Engineer: How does an antibody grip a surface where exposed hydrophobic side chains sit among acidic ones? It has to cover the greasy patches without leaving buried charges unpaired. Our target is a bacterial polymerase beta nucleotidyltransferase domain-containing protein.

Target sequence: MDTETIKKIIQESNITRSEIEKKPIIAIYLFGSYAKGKEKAKSDIDLAFVFDERFYKEDPFRALQEAELLGSEIGKMMHKAVDVVILNGASLSFAYYTVRNGICLYEIGTVNRILYEVTLDNKYQDFMPFIKELRDIKRRILIGRD

Starting antibody Fv: VH: QVQLQESGPGLVKPSETLSLTCTVSGFSYSNDQYHWVRQAPGKGLEWLGVILDSGHAKYNTPFTSRLTISVDTSKNQFSLKLSSVTAADTAVYYCARYTSSYSIHWGQGTLVTVSS VL: EIVLTQSPDFQSVTPKEKVTITCRASQSVKSYLHWYQQKPDQSPKLLIKHASFLQSGIPSRFSGSGSGTDFTLTINSLEAEDAATYYCQQYYKSIITFGQGTKLEIK

Structure prediction before any mutation:
Amino acid sequence: MDTETIKKIIQESNITRSEIEKKPIIAIYLFGSYAKGKEKAKSDIDLAFVFDERFYKEDPFRALQEAELLGSEIGKMMHKAVDVVILNGASLSFAYYTVRNGICLYEIGTVNRILYEVTLDNKYQDFMPFIKELRDIKRRILIGRD
Amino acid sequence: QVQLQESGPGLVKPSETLSLTCTVSGFSYSNDQYHWVRQAPGKGLEWLGVILDSGHAKYNTPFTSRLTISVDTSKNQFSLKLSSVTAADTAVYYCARYTSSYSIHWGQGTLVTVSS
Amino acid sequence: EIVLTQSPDFQSVTPKEKVTITCRASQSVKSYLHWYQQKPDQSPKLLIKHASFLQSGIPSRFSGSGSGTDFTLTINSLEAEDAATYYCQQYYKSIITFGQGTKLEIK
């Protein structure tokens, strides 16, 4: 329900859509409680942004400010608090699960989004054996007292 | 609710390094912004710099040669080191966390006095 | 460097009156401007984000407007608890600066 409204704002509002297209944004995902249909009355809307990698690396703080401004405009229209995150600088696990469990609200091009998602998945799968080993070591240290 | 607490020595001698730590009640791995701001007695607010949880930092121009901000996510801490201090660096130092939910959370502030 | 100049530096105001504080930027900061309230011996408190978005828990008598170089904080029907120093803050181009502050006193 609120997912459809957020989609309408992003896709059908000429002002909001135009502002998104002026920025080097690859994709926008809805995640969190709204993406799962488990939102409560005070739940924040969670939006995840993927920027062009070169743009992000040049100035990560500018990317954050641009995402926050867009989130504020969406939040004003929705009368809801909007939380924004940038996946370019997030942990690999967070980005992977956000994309996997999220709903794509905007993409600059389907090929661009799919390439991002495939690249992310490949990095995550290459990393997982190492992370599992570290988690097992940490678990043995913590649980060994029980 | 996010809480921030500054800690460090309240008295630093001229020419030494001022070192402060801010403990946060939980880091986000979503690029929240972690700021240092100071306020000299009776004066306005002065931004020192910011660090992301990824380690990307940016400093106010007058401080680029003397200031280092760092983050240790395993300890839920970010830190400030300001070298070669003078009496002009006497101030209340605030740490602050800027979240994506349009809120910023400030620590209580800690007074650092630079005096012989 | 983007300089923020607030006006006035100081104002003594009767309760229930409307107060206007201005912030002028030396170059365009678009809408990347915040307003803070700071009471004596307290940390700054965010009132308005992105020029016009009132923060949760802030009374509706506070409002912000403007874009580019000219910004305004308005307090409709001033209350005694609003005695404080008010700062504008810009964060355009990833460099943050504060205005010099405006001190409000209540008669």
């Amino acid at each position: 329900m609120d997912t459809e409204t957020i989609k309408k704002i992003i896709q059908e509002s000429n002002i909001t859509r135009s502002e998104i297209e002026k920025k080097p944004i690859i994709a926008i995902y809805l995640f969190g409680s709204y993406a799962k249909g488990k939102e409560k009355a005070k739940s924040d809307i969670d939006l995840a942004f993927v920027f062009d990698e070169r743009f992000y690396k040049e100035d990560p703080f500018r990317a954050l400010q641009e995402a926050e401004l867009l989130g504020s405009e969406i939040g004003k229209m929705m009368h809801k608090a909007v939380d924004v995150v940038i996946l370019n600088g997030a942990s690999l696990s967070f980005a992977y699960y956000t994309v996997r469990n999220g709903i794509c609200l905007y993409e600059i091009g389907t090929v661009n989004r799919i390439l991002y998602e495939v690249t992310l998945d490949n990095k995550y799968q290459d990393f997982m054996p190492f992370i599992k080993e570290l988690r097992d070591i940490k678990r043995r240290i913590l649980i060994g007292r029980d | 609710q996010v809480q921030l607490q500054e800690s460090g020595p309240g008295l630093v001698k001229p020419s030494e390094t001022l070192s402060l730590t801010c403990t946060v009640s939980g880091f986000s791995y979503s690029n929240d912004q972690y700021h240092w701001v100071r306020q000299a007695p009776g004066k306005g607010l002065e931004w020192l710099g910011v660090i992301l949880d990824s380690g990307h930092a940016k400093y106010n121009t007058p401080f680029t040669s003397r200031l280092t901000i760092s983050v240790d996510t395993s300890k839920n801490q970010f830190s400030l080191k300001l070298s070669s201090v003078t009496a002009a660096d006497t101030a209340v130092y605030y740490c602050a966390r800027y979240t994506s939910s349009y809120s910023i959370h400030w620590g209580q502030g800690t007074l650092v006095t630079v005096s012989s | 460097e983007i300089v923020l100049t607030q006006s006035p530096d100081f104002q003594s105001v009767t309760p229930k009156e409307k107060v206007t504080i201005t912030c002028r930027a030396s170059q365009s900061v678009k809408s990347y401007l915040h307003w803070y309230q700071q009471k004596p011996d307290q940390s700054p408190k965010l009132l308005i984000k992105h020029a016009s978005f009132l923060q949760s828990g802030i009374p509706s008598r506070f409002s912000g407007s403007g874009s580019g170089t000219d910004f305004t904080l308005t307090i409709n029907s001033l209350e005694a608890e609003d005695a404080a120093t008010y700062y504008c803050q810009q964060y355009y181009k990833s460099i943050i600066t504060f205005g010099q502050g405006t001190k409000l006193e209540i008669k």

Analyst: The structures and outcomes here are all computed predictions about the interface, not measurements. H: and L: mark the antibody's heavy and light chains, target residues have no prefix, and numbering is sequential along each chain. Each trial is compared with the reference, the best design so far.

Engineer: What does H:K58V do in CDR-H2?

Analyst: The lysine forms a salt bridge with D59 and rests against F61. With valine, predicted binding is far weaker. No reliable pose emerges, but losing both positive charge and reach is a plausible cause.

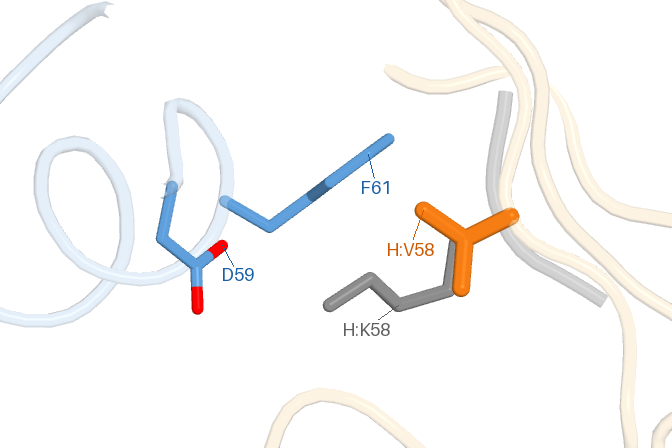
H:K58V near D59 and F61, overlaid on the earlier pose, with the old side chain gray, the new one orange and target residues blue. These views use one predicted model apiece and draw its polar contacts as dashes; the text follows the consensus of the predictions, so the two can differ.

Engineer: And H:L52V, in the same loop?

Analyst: The leucine lies against P60, F61 and L64. This edit is expected to hurt. The variant's placement is uncertain, though valine may simply be too short to span that hydrophobic patch.

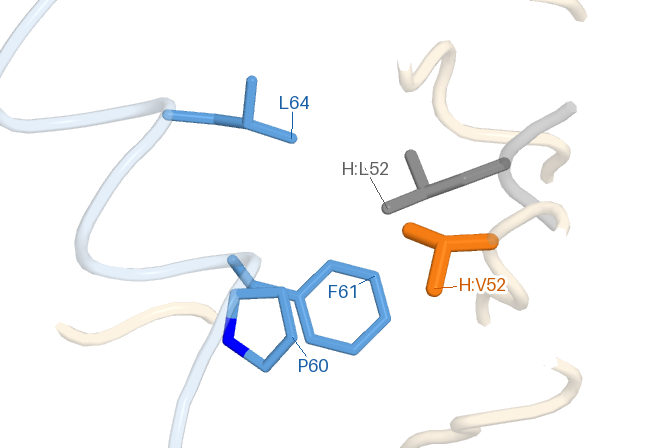
H:L52V with P60, F61 and L64.

Engineer: What about H:N31Y/H:K58Y?

Analyst: H:N31, in CDR-H1, hydrogen-bonds to target Y56 and touches G89, while H:K58 meets D59 and F61. The pair is computed to be strongly unfavorable. There is no dependable structure to inspect. Removing the lysine again could explain it, but H:N31Y may contribute.

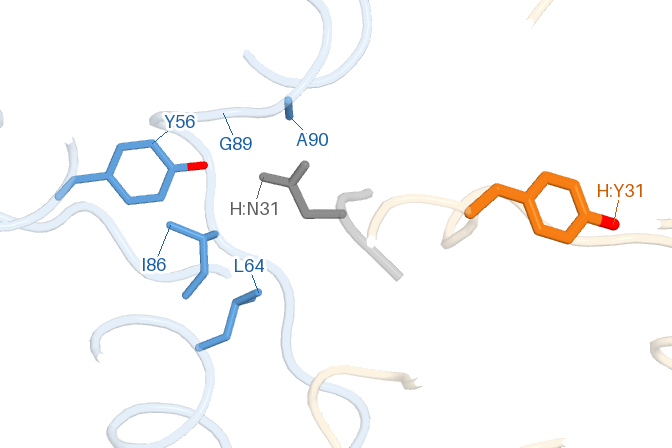
H:N31Y overlaid on the earlier pose, near target Y56, I86 and G89.

Engineer: In CDR-H3, how does H:Y102H fare?

Analyst: The tyrosine contacts S72 and V82, hydrogen-bonding to both the side chain and backbone of S72. The swap is predicted to be harmless but brings no gain, so the reference stays. Histidine lies against E68, and L:H50 loses its packing against S72. The tyrosine's hydrogen bonds appear dispensable.

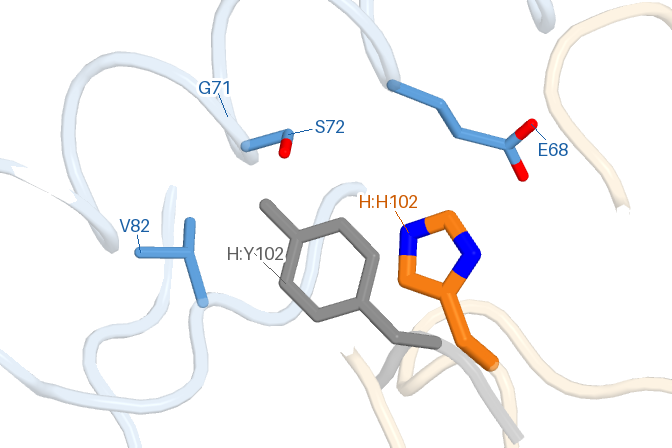
H:Y102H with E68, G71, S72 and V82.

Engineer: What happens with H:Y98E?

Analyst: This CDR-H3 tyrosine leans on E68 and hydrogen-bonds to it. Predicted binding is about the same, and the edit is not kept. Glutamate puts a negative charge near E68, which would ordinarily repel it, so the contacts don't explain the tolerance.

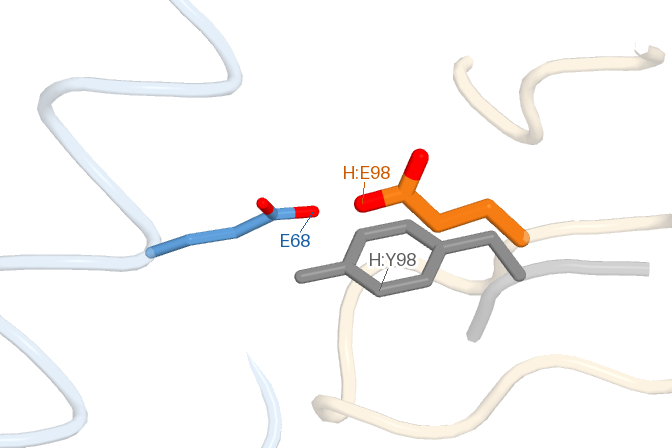
H:Y98E beside E68.

Engineer: On the light chain, what about L:K30E/L:Y91V?

Analyst: L:K30, in CDR-L1, has no consistent target contact. L:Y91, in CDR-L3, touches Q65 and hydrogen-bonds to it through its own backbone. Together the edits are expected to help, and both enter the reference. Valine still touches Q65 without that bond, L:E30 finds no steady partner, and L:H50 gains contact with L69. A smaller side chain may let the light chain settle better, but the trial cannot separate that from the charge reversal.

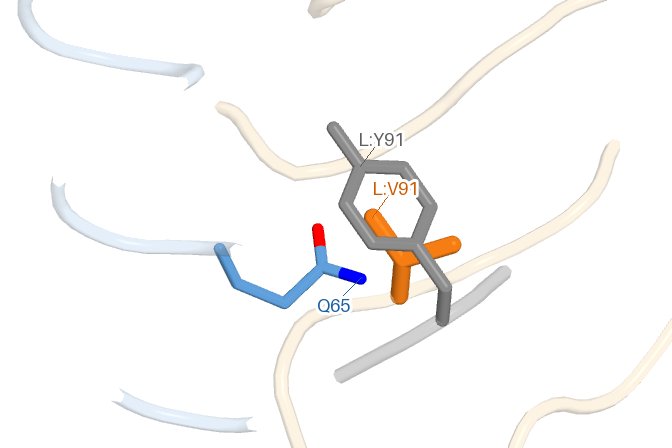
L:Y91V beside Q65.

Engineer: How does H:N31L/H:V50Y compare with that?

Analyst: H:N31 now contacts L64 and I86, with a hydrogen bond to the I86 backbone. H:V50, in CDR-H2, touches F61. The pair is computed to be neutral and is left behind. Leucine meets target Y56, tyrosine keeps the F61 contact, and H:S30 picks up V85. Gains and losses may cancel.

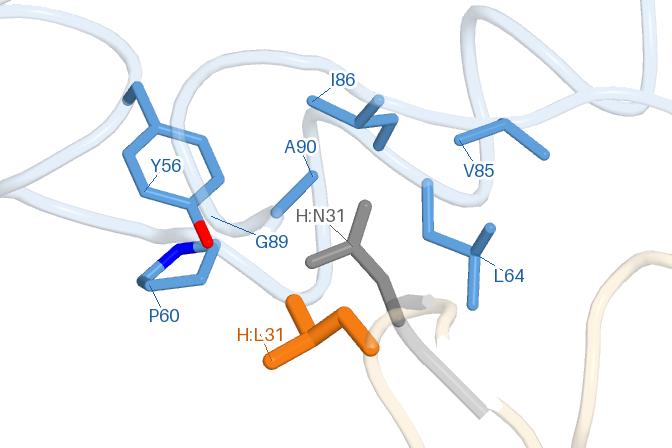
H:N31L with target Y56, L64, V85 and I86.

Engineer: And H:A57G/H:Y102W?

Analyst: H:A57, in CDR-H2, has no stable contact, while H:Y102 in this reference rests on E68 and hydrogen-bonds to its backbone. Predicted binding hardly changes, so the reference stands. Glycine only grazes F61, and tryptophan only grazes D83, again suggesting that little depends on the tyrosine.

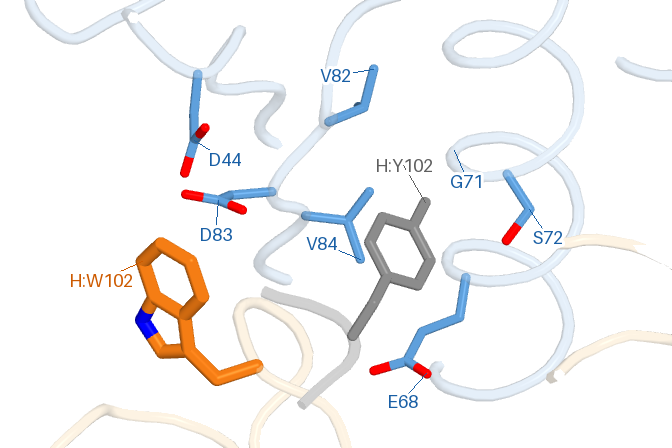
H:Y102W with E68, S72, D83 and V84.

Engineer: What comes of H:Y29I/H:K58G?

Analyst: H:Y29, in CDR-H1, brushes A90 and S91, and H:K58 still engages D59 and F61. This combination is predicted to be very harmful. It yields no trustworthy pose. Three different replacements of the lysine now accompany large setbacks, which implicates that position, although H:Y29I is not tested alone.

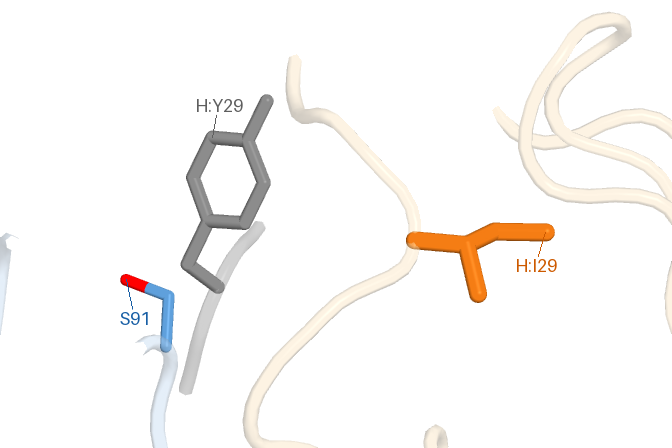
H:Y29I near S91, overlaid on the earlier pose.

Engineer: What does L:Y32V do in CDR-L1?

Analyst: The tyrosine sits against Q65 and L69 and hydrogen-bonds to E66. Predicted binding is stronger, making this the reference. The pose shifts, with valine against E68 and L69. H:H56 reaches F61, L:E30 reaches L69, and L:K49 forms a salt bridge with D44. Meanwhile H:S101 leaves D83, and L:H50 loses its L69 contact and S72 hydrogen bond. Removing the ring probably permits a better overall fit.

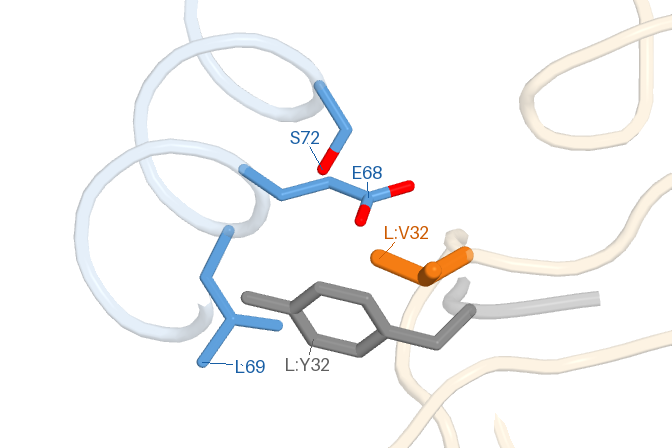
L:Y32V with E68, L69 and S72, the earlier binder overlaid on the variant's pose.

Engineer: From there, what about H:Y29F/L:V32F?

Analyst: H:Y29 now touches F94, and L:V32 touches E68 and L69. The pair is computed to be unfavorable and is dropped. H:F29 keeps F94, while L:F32 meets Q65, E66 and L69 in a shifted pose. H:K58 regains a D59 salt bridge that the reference lacks, but H:Y98 loses E68, H:Y102 loses V84, and L:E30 approaches the like-charged E66. Restoring a ring at L:32 may be responsible, though the edits are not separated.

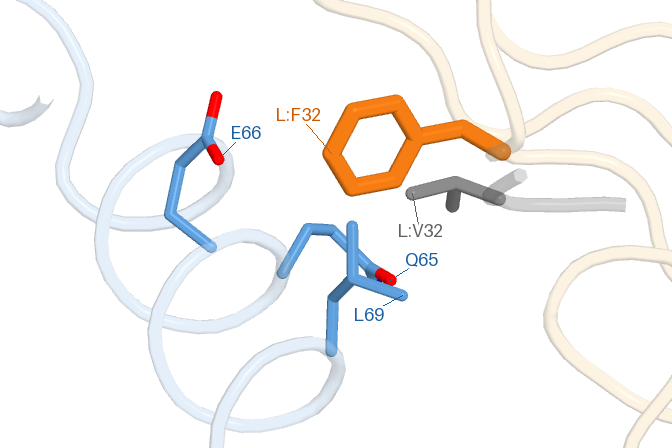
L:V32F with Q65, E66 and L69, the earlier binder overlaid on the variant's pose.

Engineer: How about L:F53I in CDR-L2?

Analyst: The phenylalanine lies across G75, H79, K80 and A81. Isoleucine is expected to hurt badly. It only skims K80 and A81, and both H:Y98 and L:V32 lose their packing against E68. The broad, flat ring seems to brace the interface in a way a branched side chain cannot.

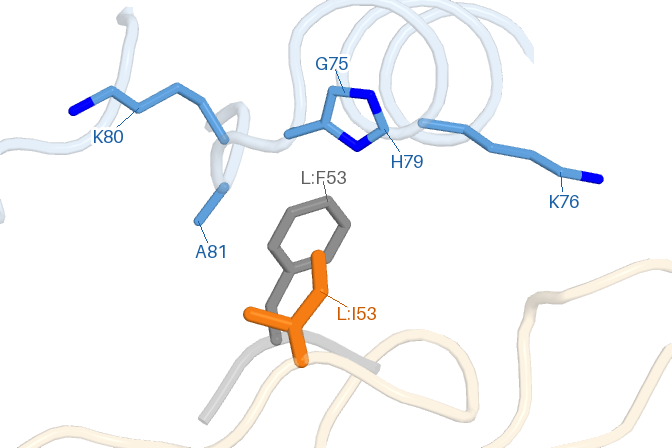
L:F53I with G75, K76, H79, K80 and A81.

Engineer: And H:A57T/L:F53M?

Analyst: H:A57 lightly touches F61, and L:F53 covers the patch just described. Predicted binding is much weaker, so neither edit stays. Threonine still just brushes F61, and methionine retains only A81. H:Y102 gains a hydrogen bond to the E68 backbone, but the light chain loses contacts with E68 and L69. Given the isoleucine result, the missing ring is the likelier cause.

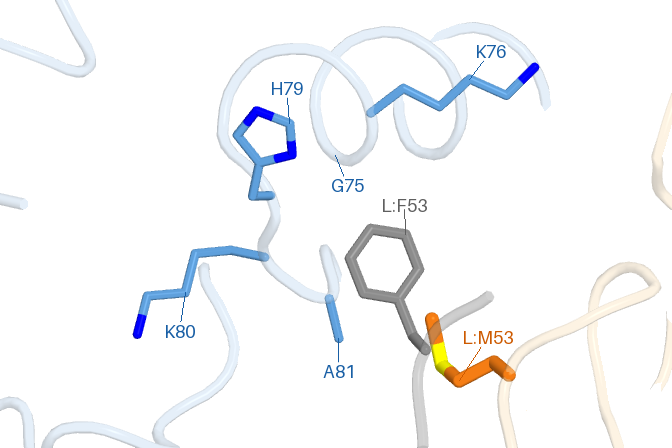
L:F53M with G75, K76, H79, K80 and A81.

Engineer: What happens with H:H56Y/H:Y102D?

Analyst: H:H56, in CDR-H2, touches F61, and H:Y102 now contacts E68, D83 and V84. The pair is predicted to be helpful and joins the reference. In a shifted pose, H:Y56 covers D59, P60 and F61 and hydrogen-bonds to D59, while H:D102 has no lasting contact. H:Q33 gains F61, H:L52 gains P60, and H:K58 trades its F61 contact for the D59 salt bridge. H:S100 loses a backbone-to-backbone bond with V84, and L:V32 leaves E68. Fuller coverage around D59 may outweigh those losses, but neither edit can be credited alone.

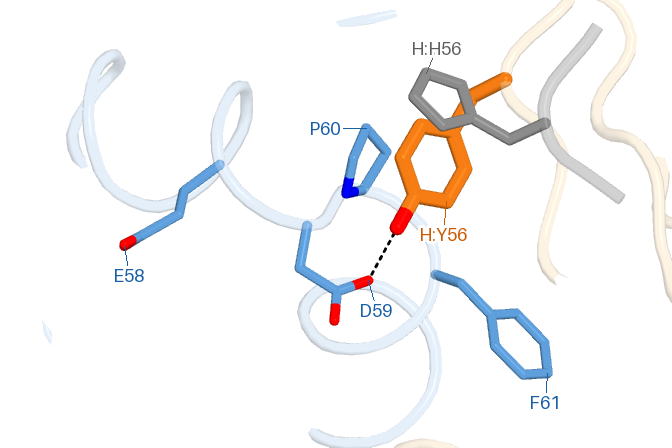
H:H56Y with E58, D59, P60 and F61.

Engineer: Which design is best overall?

Analyst: The one carrying H:H56Y/H:Y102D/L:K30E/L:Y32V/L:Y91V. Its predicted binding is far stronger than the starting design's, and its interface is modelled with confidence.

Final sequences: VH: QVQLQESGPGLVKPSETLSLTCTVSGFSYSNDQYHWVRQAPGKGLEWLGVILDSGYAKYNTPFTSRLTISVDTSKNQFSLKLSSVTAADTAVYYCARYTSSDSIHWGQGTLVTVSS VL: EIVLTQSPDFQSVTPKEKVTITCRASQSVESVLHWYQQKPDQSPKLLIKHASFLQSGIPSRFSGSGSGTDFTLTINSLEAEDAATYYCQQVYKSIITFGQGTKLEIK

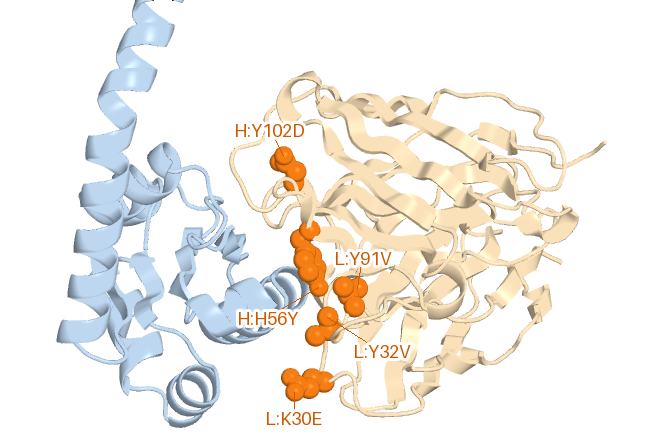
The final complex, with the target pale blue, the binder pale orange and side chains that differ from the start as orange spheres.

Engineer: So what does this target want from a binder?

Analyst: The predictions favor hydrophobic cover over P60, F61 and L64, with polar partners for D59. That means leucine at H:52, lysine at H:58 and, on the evidence of a paired edit, tyrosine at H:56. On the light chain they favor phenylalanine at L:53, finally resting against S72 and K76, and compact valine at L:32 beside L69. Valine at L:91 fits beside Q65, though it is never tested alone.

H:N31, H:Y98 and H:S100 add hydrogen bonds to E68 or the backbone of the target's strand, but H:98 and the nearby H:102 tolerate quite different side chains. The predictions argue against replacing H:K58, shortening H:L52, putting a ring back at L:32, or trading L:F53 for a nonaromatic hydrophobic residue.